Client: My target is a bacterial molybdenum cofactor carrier: MLITRIISGCQTGVDRAAVDTAIELGIQHGGWVPKGRTAEDGELNHQYHVRETPSPDVNLRTEWNVRDSDATLIISSGQLTGGSRFTQQMAHQYKRPLLHIDLVKLSIPEAVEQIIQWLYSTQVGTLNIAGPRRSEDSEIYQRTKVLLRTVLLLGKIERYCPFC

My starting minibinder is: GAEDYVRKLERFIRRKGRKIRRLLKRARRKNGEEYTEEDERMLSRFESRLANWGRQQIRAMETPEDQRKLYRLVKRLMKQVMDKAIRRIEAMI

Folding the sequences together gives this model.
């Protein structure tokens, strides 16, 4: 796995789990956020090394995160709606590889396996991660952290293998 | 339970680790080198990272079925990583 950078919109839920996991594991993090550095839980802490788009339009920062990544991973509980659907549309428009993981259909071990297989086949350096906010799914932050910690820590261990 | 899978992973890592050490000692000798304390520290650190990763992830699963599924997946991935190291060391011989 070649992942060197995780980006998201830094919103609550999946976005926040992605950048929090990257920070925890010492992986570079970033992304675009709306002008004002705002999220559902208020203004973003300065520990998040993100950049503001020129406008407060959340769709713009979503588009720019897709555009400025090698691939997009969407994690959800159920069908894509709202912003997650827009993320999917932007991945298609920019011809970026996309994987959608639906945790209603997949257990965590099954999701981990699909993500790892996808990452090996796509050779992604900068990965954009998107999904619902905390208000849409109160458990998604923790489930995403478990999922991403399993996937991304393996990639880090492989990188530090002295004979790999 | 989860602890049984963790013990199985730790035994697997130790078995593969013994093979890696044997091969590296042979490769070092062939090249007029010695197996050093730094070699041992690097391998021990690598094994500890794998063990910690497997332990944390298996324990995070909520059901016995998911613990079992994750154990099988994690073991397979560990095998792939450790076997790659083995092949690289064998090429040094």
């Amino acid at each position: 796995m070649l992942i060197t950078r995780i980006i998201s919109g830094c919103q609550t839920g999946v976005d926040r789990a992605a950048v929090d996991t990257a920070i925890e594991l010492g992986i570079q993090h970033g992304g675009w956020v709306p002008k004002g550095r705002t999220a559902e839980d208020g203004e973003l802490n300065h520990q998040y090394h993100v950049r503001e788009t020129p406008s407060p339009d959340v769709n713009l920062r979503t588009e720019w995160n897709v555009r400025d990544s090698d691939a997009t991973l969407i994690i959800s509980s159920g069908q894509l709606t709202g912003g997650s659907r827009f993320t999917q549309q932007m991945a298609h428009q920019y011809k970026r590889p996309l994987l959608h993981i639906d945790l209603v259909k997949l257990s965590i071990p099954e999701a981990v396996e699909q993500i790892i297989q996808w990452l090996y086949s796509t050779q992604v350096g900068t990965l954009n991660i998107a999904g619902p906010r905390r208000s849409e799914d109160s458990e998604i932050y923790q489930r995403t952290k478990v999922l991403l910690r399993t996937v991304l820590l393996l990639g880090k261990i492989e990188r530090y293998c002295p004979f790999c | 339970g989860a602890e049984d899978y963790v013990r199985k992973l730790e035994r697997f890592i130790r078995r593969k680790g013994r093979k890696i050490r044997r091969l590296l000692k042979r490769a070092r000798r062939k090249n007029g080198e010695e197996y050093t304390e730094e070699d041992e520290r690097m391998l021990s650190r690598f094994e500890s990272r794998l063990a910690n990763w497997g332990r944390q992830q298996i324990r995070a699963m909520e059901t016995p079925e998911d613990q079992r599924k994750l154990y099988r997946l994690v073991k397979r991935l560990m095998k792939q990583v450790m076997d790659k190291a083995i092949r690289r060391i064998e090429a040094m011989i």

Where do they meet?

Consultant: The binder's second and third helices lie against a helical target surface including Pro109, Glu110, Glu113, Thr150, Leu153, Leu154 and Ile157. All three binder helices meet the target's tail, Cys161 to Cys164. Residues numbered above 100 are the target's, and the others we discuss are the binder's. All structures and outcomes here are computed, not measured.

Client: What does Phe46 to Val do?

Consultant: Predicted binding is weaker. In the second helix, the Phe46 ring rests against Cys161 and Pro162, whereas valine finds no lasting contact, probably for lack of reach. Phe46 stays.

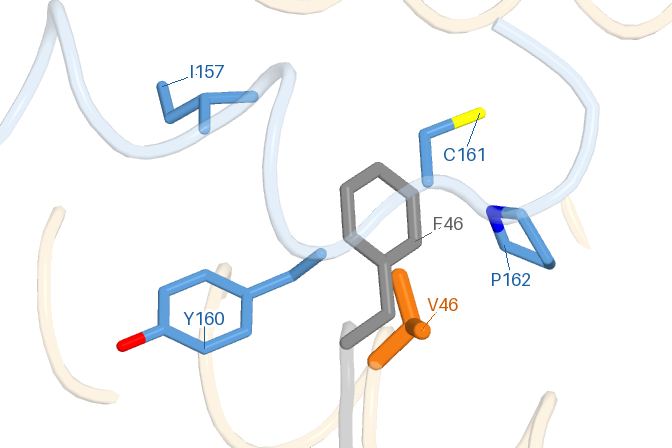
Phe46 to Val near Cys161 and Pro162, with the old side chain gray, the new one orange and target residues blue. Here and below, any dashes link polar atoms that lie close in one sampled model; the description keeps to bonds found in a majority of the models.

Client: And Asp66 to His with Ala85 to Ile?

Consultant: This variant has much weaker predicted binding. Early in the third helix, position 66 trades Pro109 for Ser107. Further along, Ile85 leans on Cys161, where alanine only grazes the tail. This pair alone cannot show which substitution is responsible.

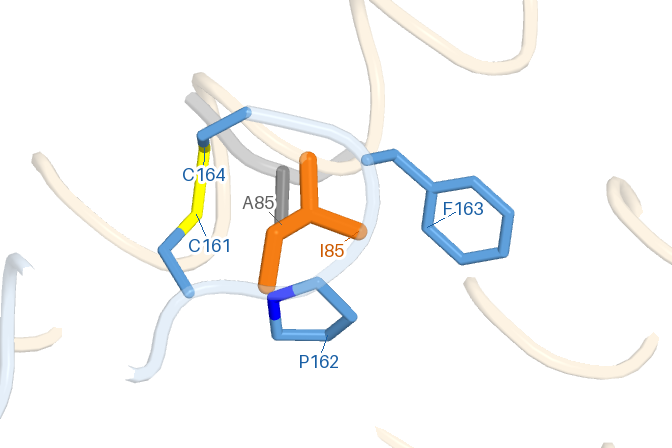
Ala85 to Ile beside target residues Cys161 to Cys164.

Client: What about Lys69 to Val plus Ile89 to Ala?

Consultant: Binding is predicted to be far weaker. Val69 still touches Pro109 but cannot form lysine's salt bridge with Glu110, and Ala89 offers Phe163 less nonpolar surface. Either loss could matter.

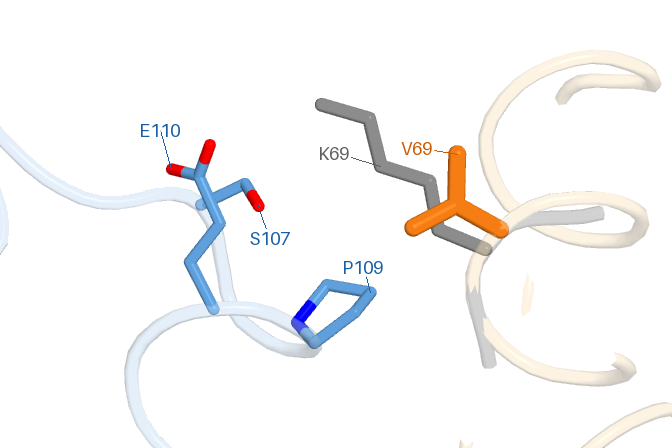
Lys69 to Val near Pro109 and Glu110.

Client: Suppose we combine Phe46 to Glu and Leu50 to Phe?

Consultant: The result is weaker predicted binding. Glu46 hydrogen-bonds to Tyr160 but gives up Cys161 and Pro162, while position 50 meets Ile157 either way. The polar bond may not repay the lost ring packing, though the substitutions aren't separated.

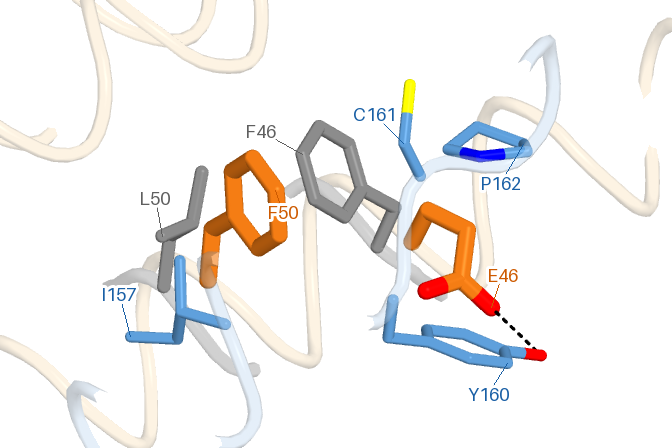
Phe46 to Glu and Leu50 to Phe, with Ile157, Tyr160, Cys161 and Pro162.

Client: How does Gln57 to Lys fare?

Consultant: Predicted binding comes out weaker. Glutamine, in the second helix, hydrogen-bonds to Thr150. Lysine lies against Thr150 and Leu153 without that bond, which suggests the neutral amide suits this hydroxyl better.

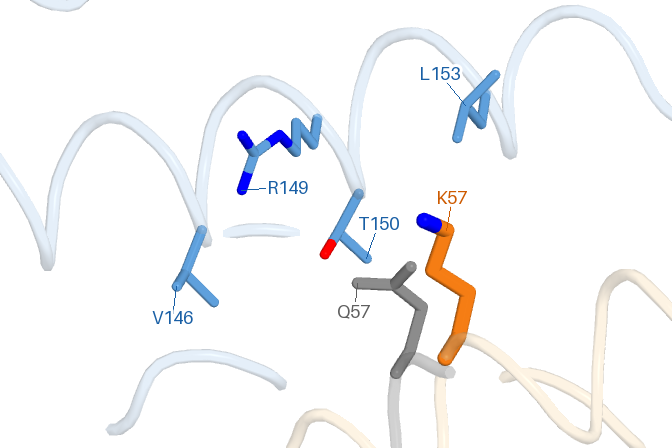
Gln57 to Lys beside Thr150 and Leu153.

Client: And Asp66 to His by itself?

Consultant: It makes predicted binding much weaker, so it could account for the earlier result with Ile85. Aspartate sits against Pro109, while histidine only skims Ser107 and Pro109, and the bridge from Lys69 to Glu110 disappears. Perhaps the small acid helps position Lys69. The starting sequence remains the best design so far.

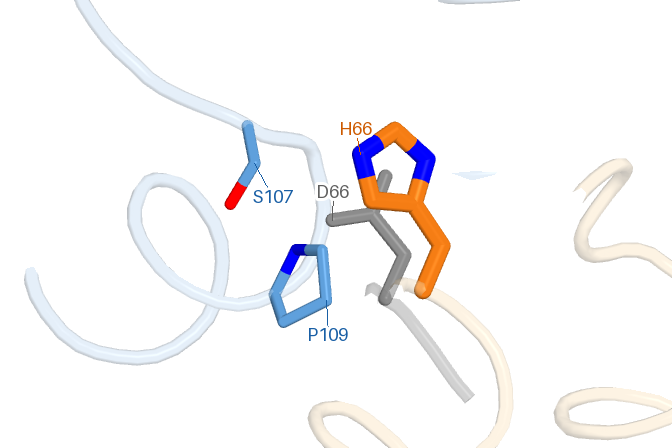
Asp66 to His near Ser107 and Pro109.

Client: What happens with Val81 to Ile and Arg88 to Lys?

Consultant: Predicted binding is stronger, and both third-helix substitutions carry forward. Ile81, one carbon larger, keeps Glu158 and also reaches Cys161. Lys88 stays against Phe163 but lacks arginine's hydrogen bond to the Cys164 backbone. Fuller packing at 81 is a plausible cause, but it isn't isolated.

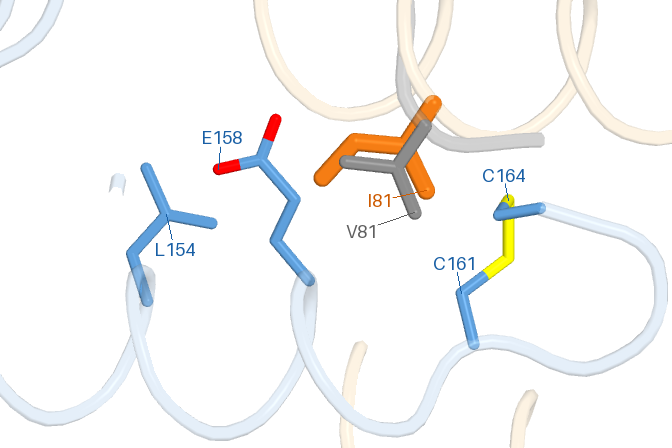
Val81 to Ile near Glu158 and Cys161.

Client: From there, what about Arg49 to Lys?

Consultant: Predicted binding is essentially unchanged. Both long, positive side chains rest on Ile157, and lysine's added contact with Tyr160 brings no evident benefit. Arg49 stays.

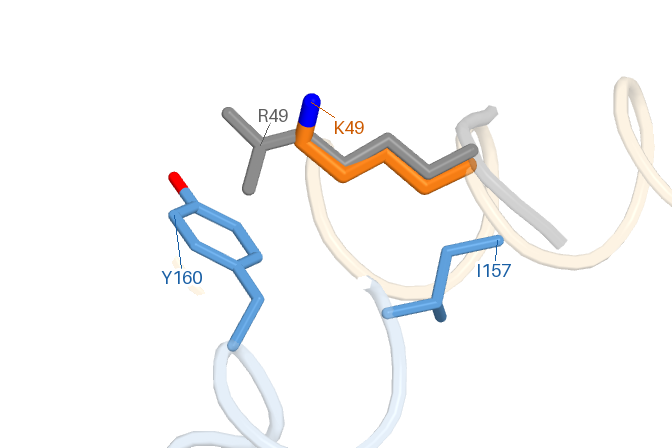
Arg49 to Lys beside Ile157 and Tyr160.

Client: And Val74 to Ala with Ile89 to Leu?

Consultant: The pair gives stronger predicted binding and joins the best design so far. Position 74 has no persistent target contact in either form, and Leu89 meets Phe163 as isoleucine does. Nearby, Ile81 gains Leu154, and Lys88 touches Cys164 and bonds to its backbone. The helix may sit better against the tail, but neither substitution can take sole credit.

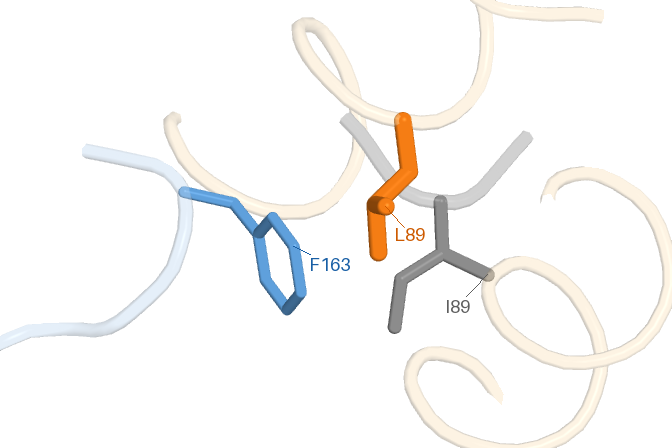
Ile89 to Leu beside Phe163.

Client: How about Leu70 to Met together with Ile81 to Val?

Consultant: Predicted binding becomes far weaker, so neither is kept. Met70 retains Pro109 and adds Thr150, while Val81 loses Leu154. Phe46 and Arg49 also leave Ile157, and Trp53 loses its packing against Thr150. Methionine might crowd the second helix, or the smaller valine might loosen the fit.

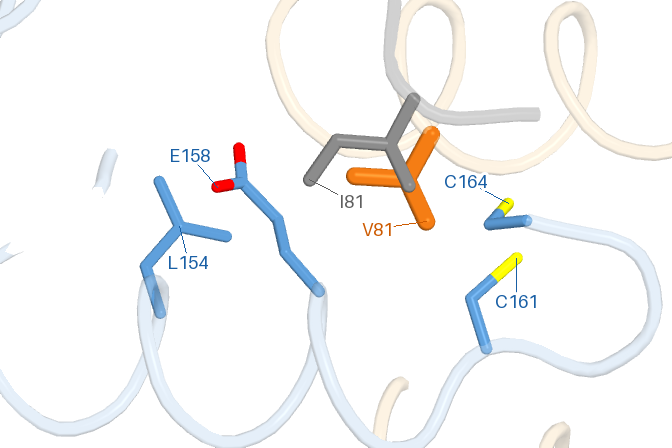
Ile81 to Val near Leu154, Glu158 and Cys161.

Client: What do Phe46 to Asp and Lys69 to Thr do?

Consultant: Much weaker binding is predicted, and both are dropped. Asp46 keeps Pro162 and bonds to the Phe163 backbone but loses Ile157 and Cys161, and the binder's nonpolar contacts around Phe163 rearrange. Thr69 keeps Pro109 without the Glu110 bridge. Losing the ring, the charge pair or both could explain it.

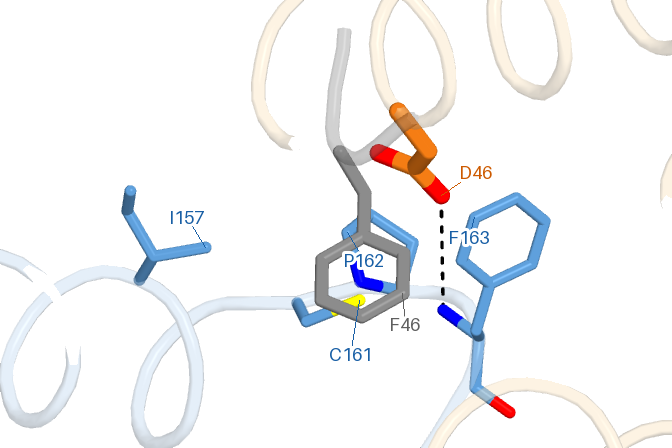
Phe46 to Asp with Ile157, Cys161, Pro162 and Phe163.

Client: What if we restore arginine, with Lys88 to Arg?

Consultant: Predicted binding holds about level. Either residue touches Cys164 and hydrogen-bonds to its backbone, so they appear interchangeable here. Lys88 remains.

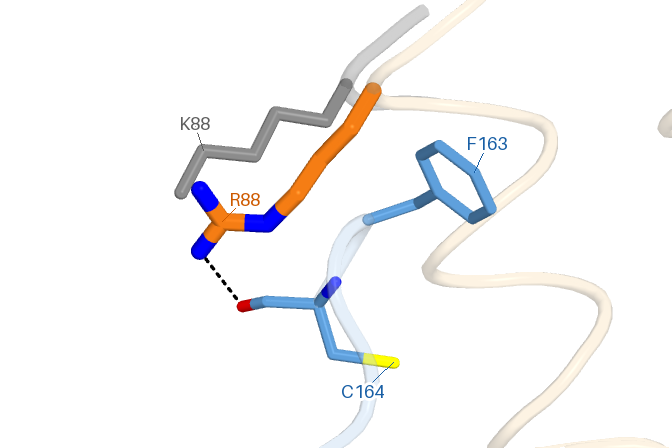
Lys88 to Arg beside Phe163 and Cys164.

Client: And Trp53 to Val?

Consultant: That makes predicted binding stronger, and Val53 is kept. In the second helix, tryptophan touches Thr150, Leu153, Leu154 and Ile157 and bonds to the Thr150 backbone. Valine keeps only the leucines. Meanwhile Phe46 and Arg49 shift from Ile157 to Tyr160, and Ile81 picks up Ile157. The lost contacts don't explain a gain, but a compact side chain may let the helices settle more comfortably.

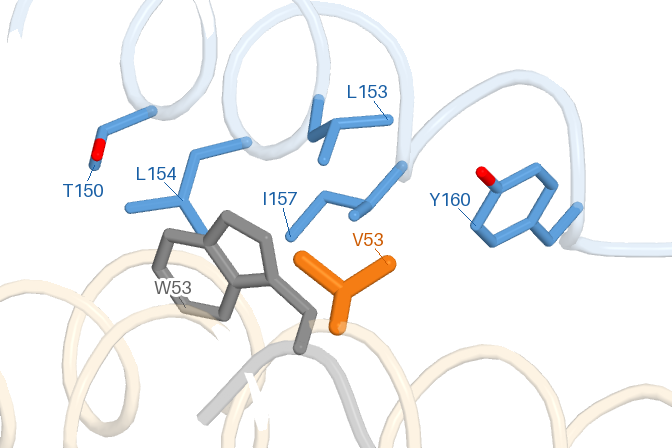
Trp53 to Val near Thr150, Leu153, Leu154 and Ile157.

Client: What about Ile81 to Val with Leu89 to Ile?

Consultant: There is little change in predicted binding, so Ile81 and Leu89 stay. Val81 keeps Ile157 and Glu158 but loses Cys161, and Ile89 still meets Phe163. A new salt bridge from Lys84 to Glu158 may compensate. Valine is tolerated here, which casts some suspicion on Met70 in the earlier pair, although the surrounding sequence differs.

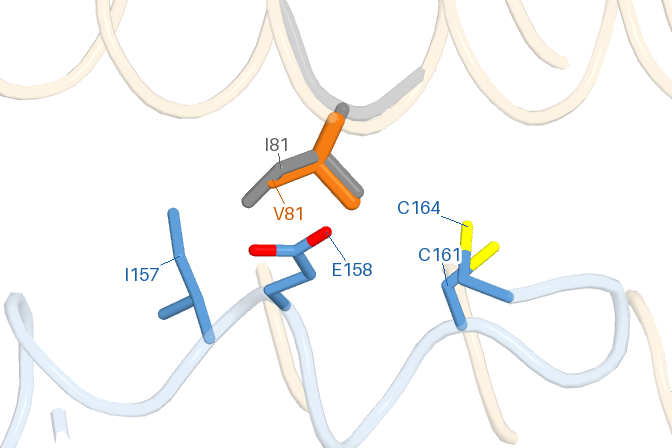
Ile81 to Val near Ile157, Glu158 and Cys161.

Client: How does Ala85 to Leu fare?

Consultant: Binding is predicted to be about the same. Alanine touches Phe163, and leucine extends to Cys161 and Pro162 as well. There seems to be room for the bulk but no reward for it, so Ala85 stays.

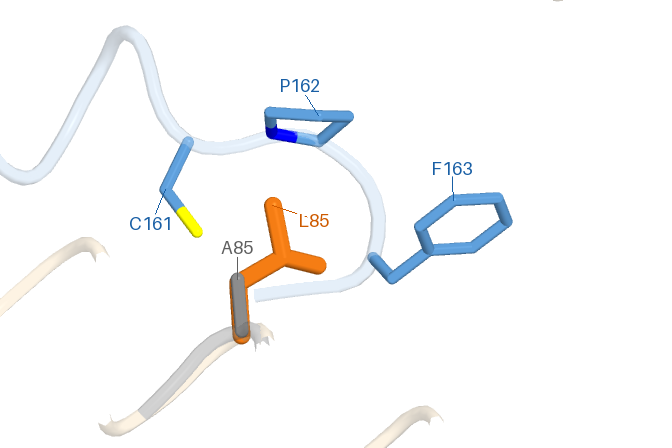
Ala85 to Leu beside Cys161, Pro162 and Phe163.

Client: Which design is best overall?

Consultant: The one carrying Trp53 to Val, Val74 to Ala, Val81 to Ile, Arg88 to Lys and Ile89 to Leu. Its predicted binding is far stronger than the starting design's, and its interface is modelled with confidence.

Its sequence is: GAEDYVRKLERFIRRKGRKIRRLLKRARRKNGEEYTEEDERMLSRFESRLANVGRQQIRAMETPEDQRKLYRLAKRLMKQIMDKAIRKLEAMI

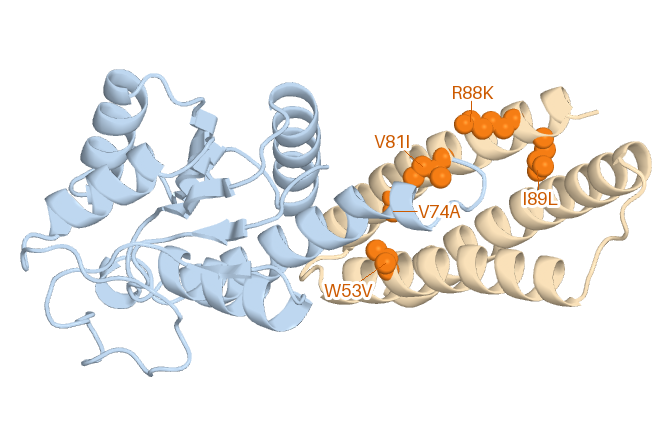
The whole final complex, with the target pale blue, the binder pale orange and side chains that differ from the start as orange spheres.

Client: So what does this target want from a binder?

Consultant: The predictions favor nonpolar packing around the target's tail: the Phe46 ring against Tyr160, Cys161 and Pro162, a branched residue such as Ile81 beside Ile157 and Glu158, and leucine or isoleucine at 89 against Phe163. Facing Leu153 and Leu154, they prefer compact valine to tryptophan at 53.

They also favor particular polar residues: Gln57 bonding to Thr150, Asp66 beside Pro109, and probably Lys69 pairing with Glu110, though Lys69 is never changed alone. Lysine and arginine serve about equally at 49 and 88, as do alanine and leucine at 85.

The choices to avoid are histidine at 66, lysine at 57 and valine at 46. On the evidence of paired substitutions, be wary too of acids at 46, uncharged residues at 69 and methionine at 70.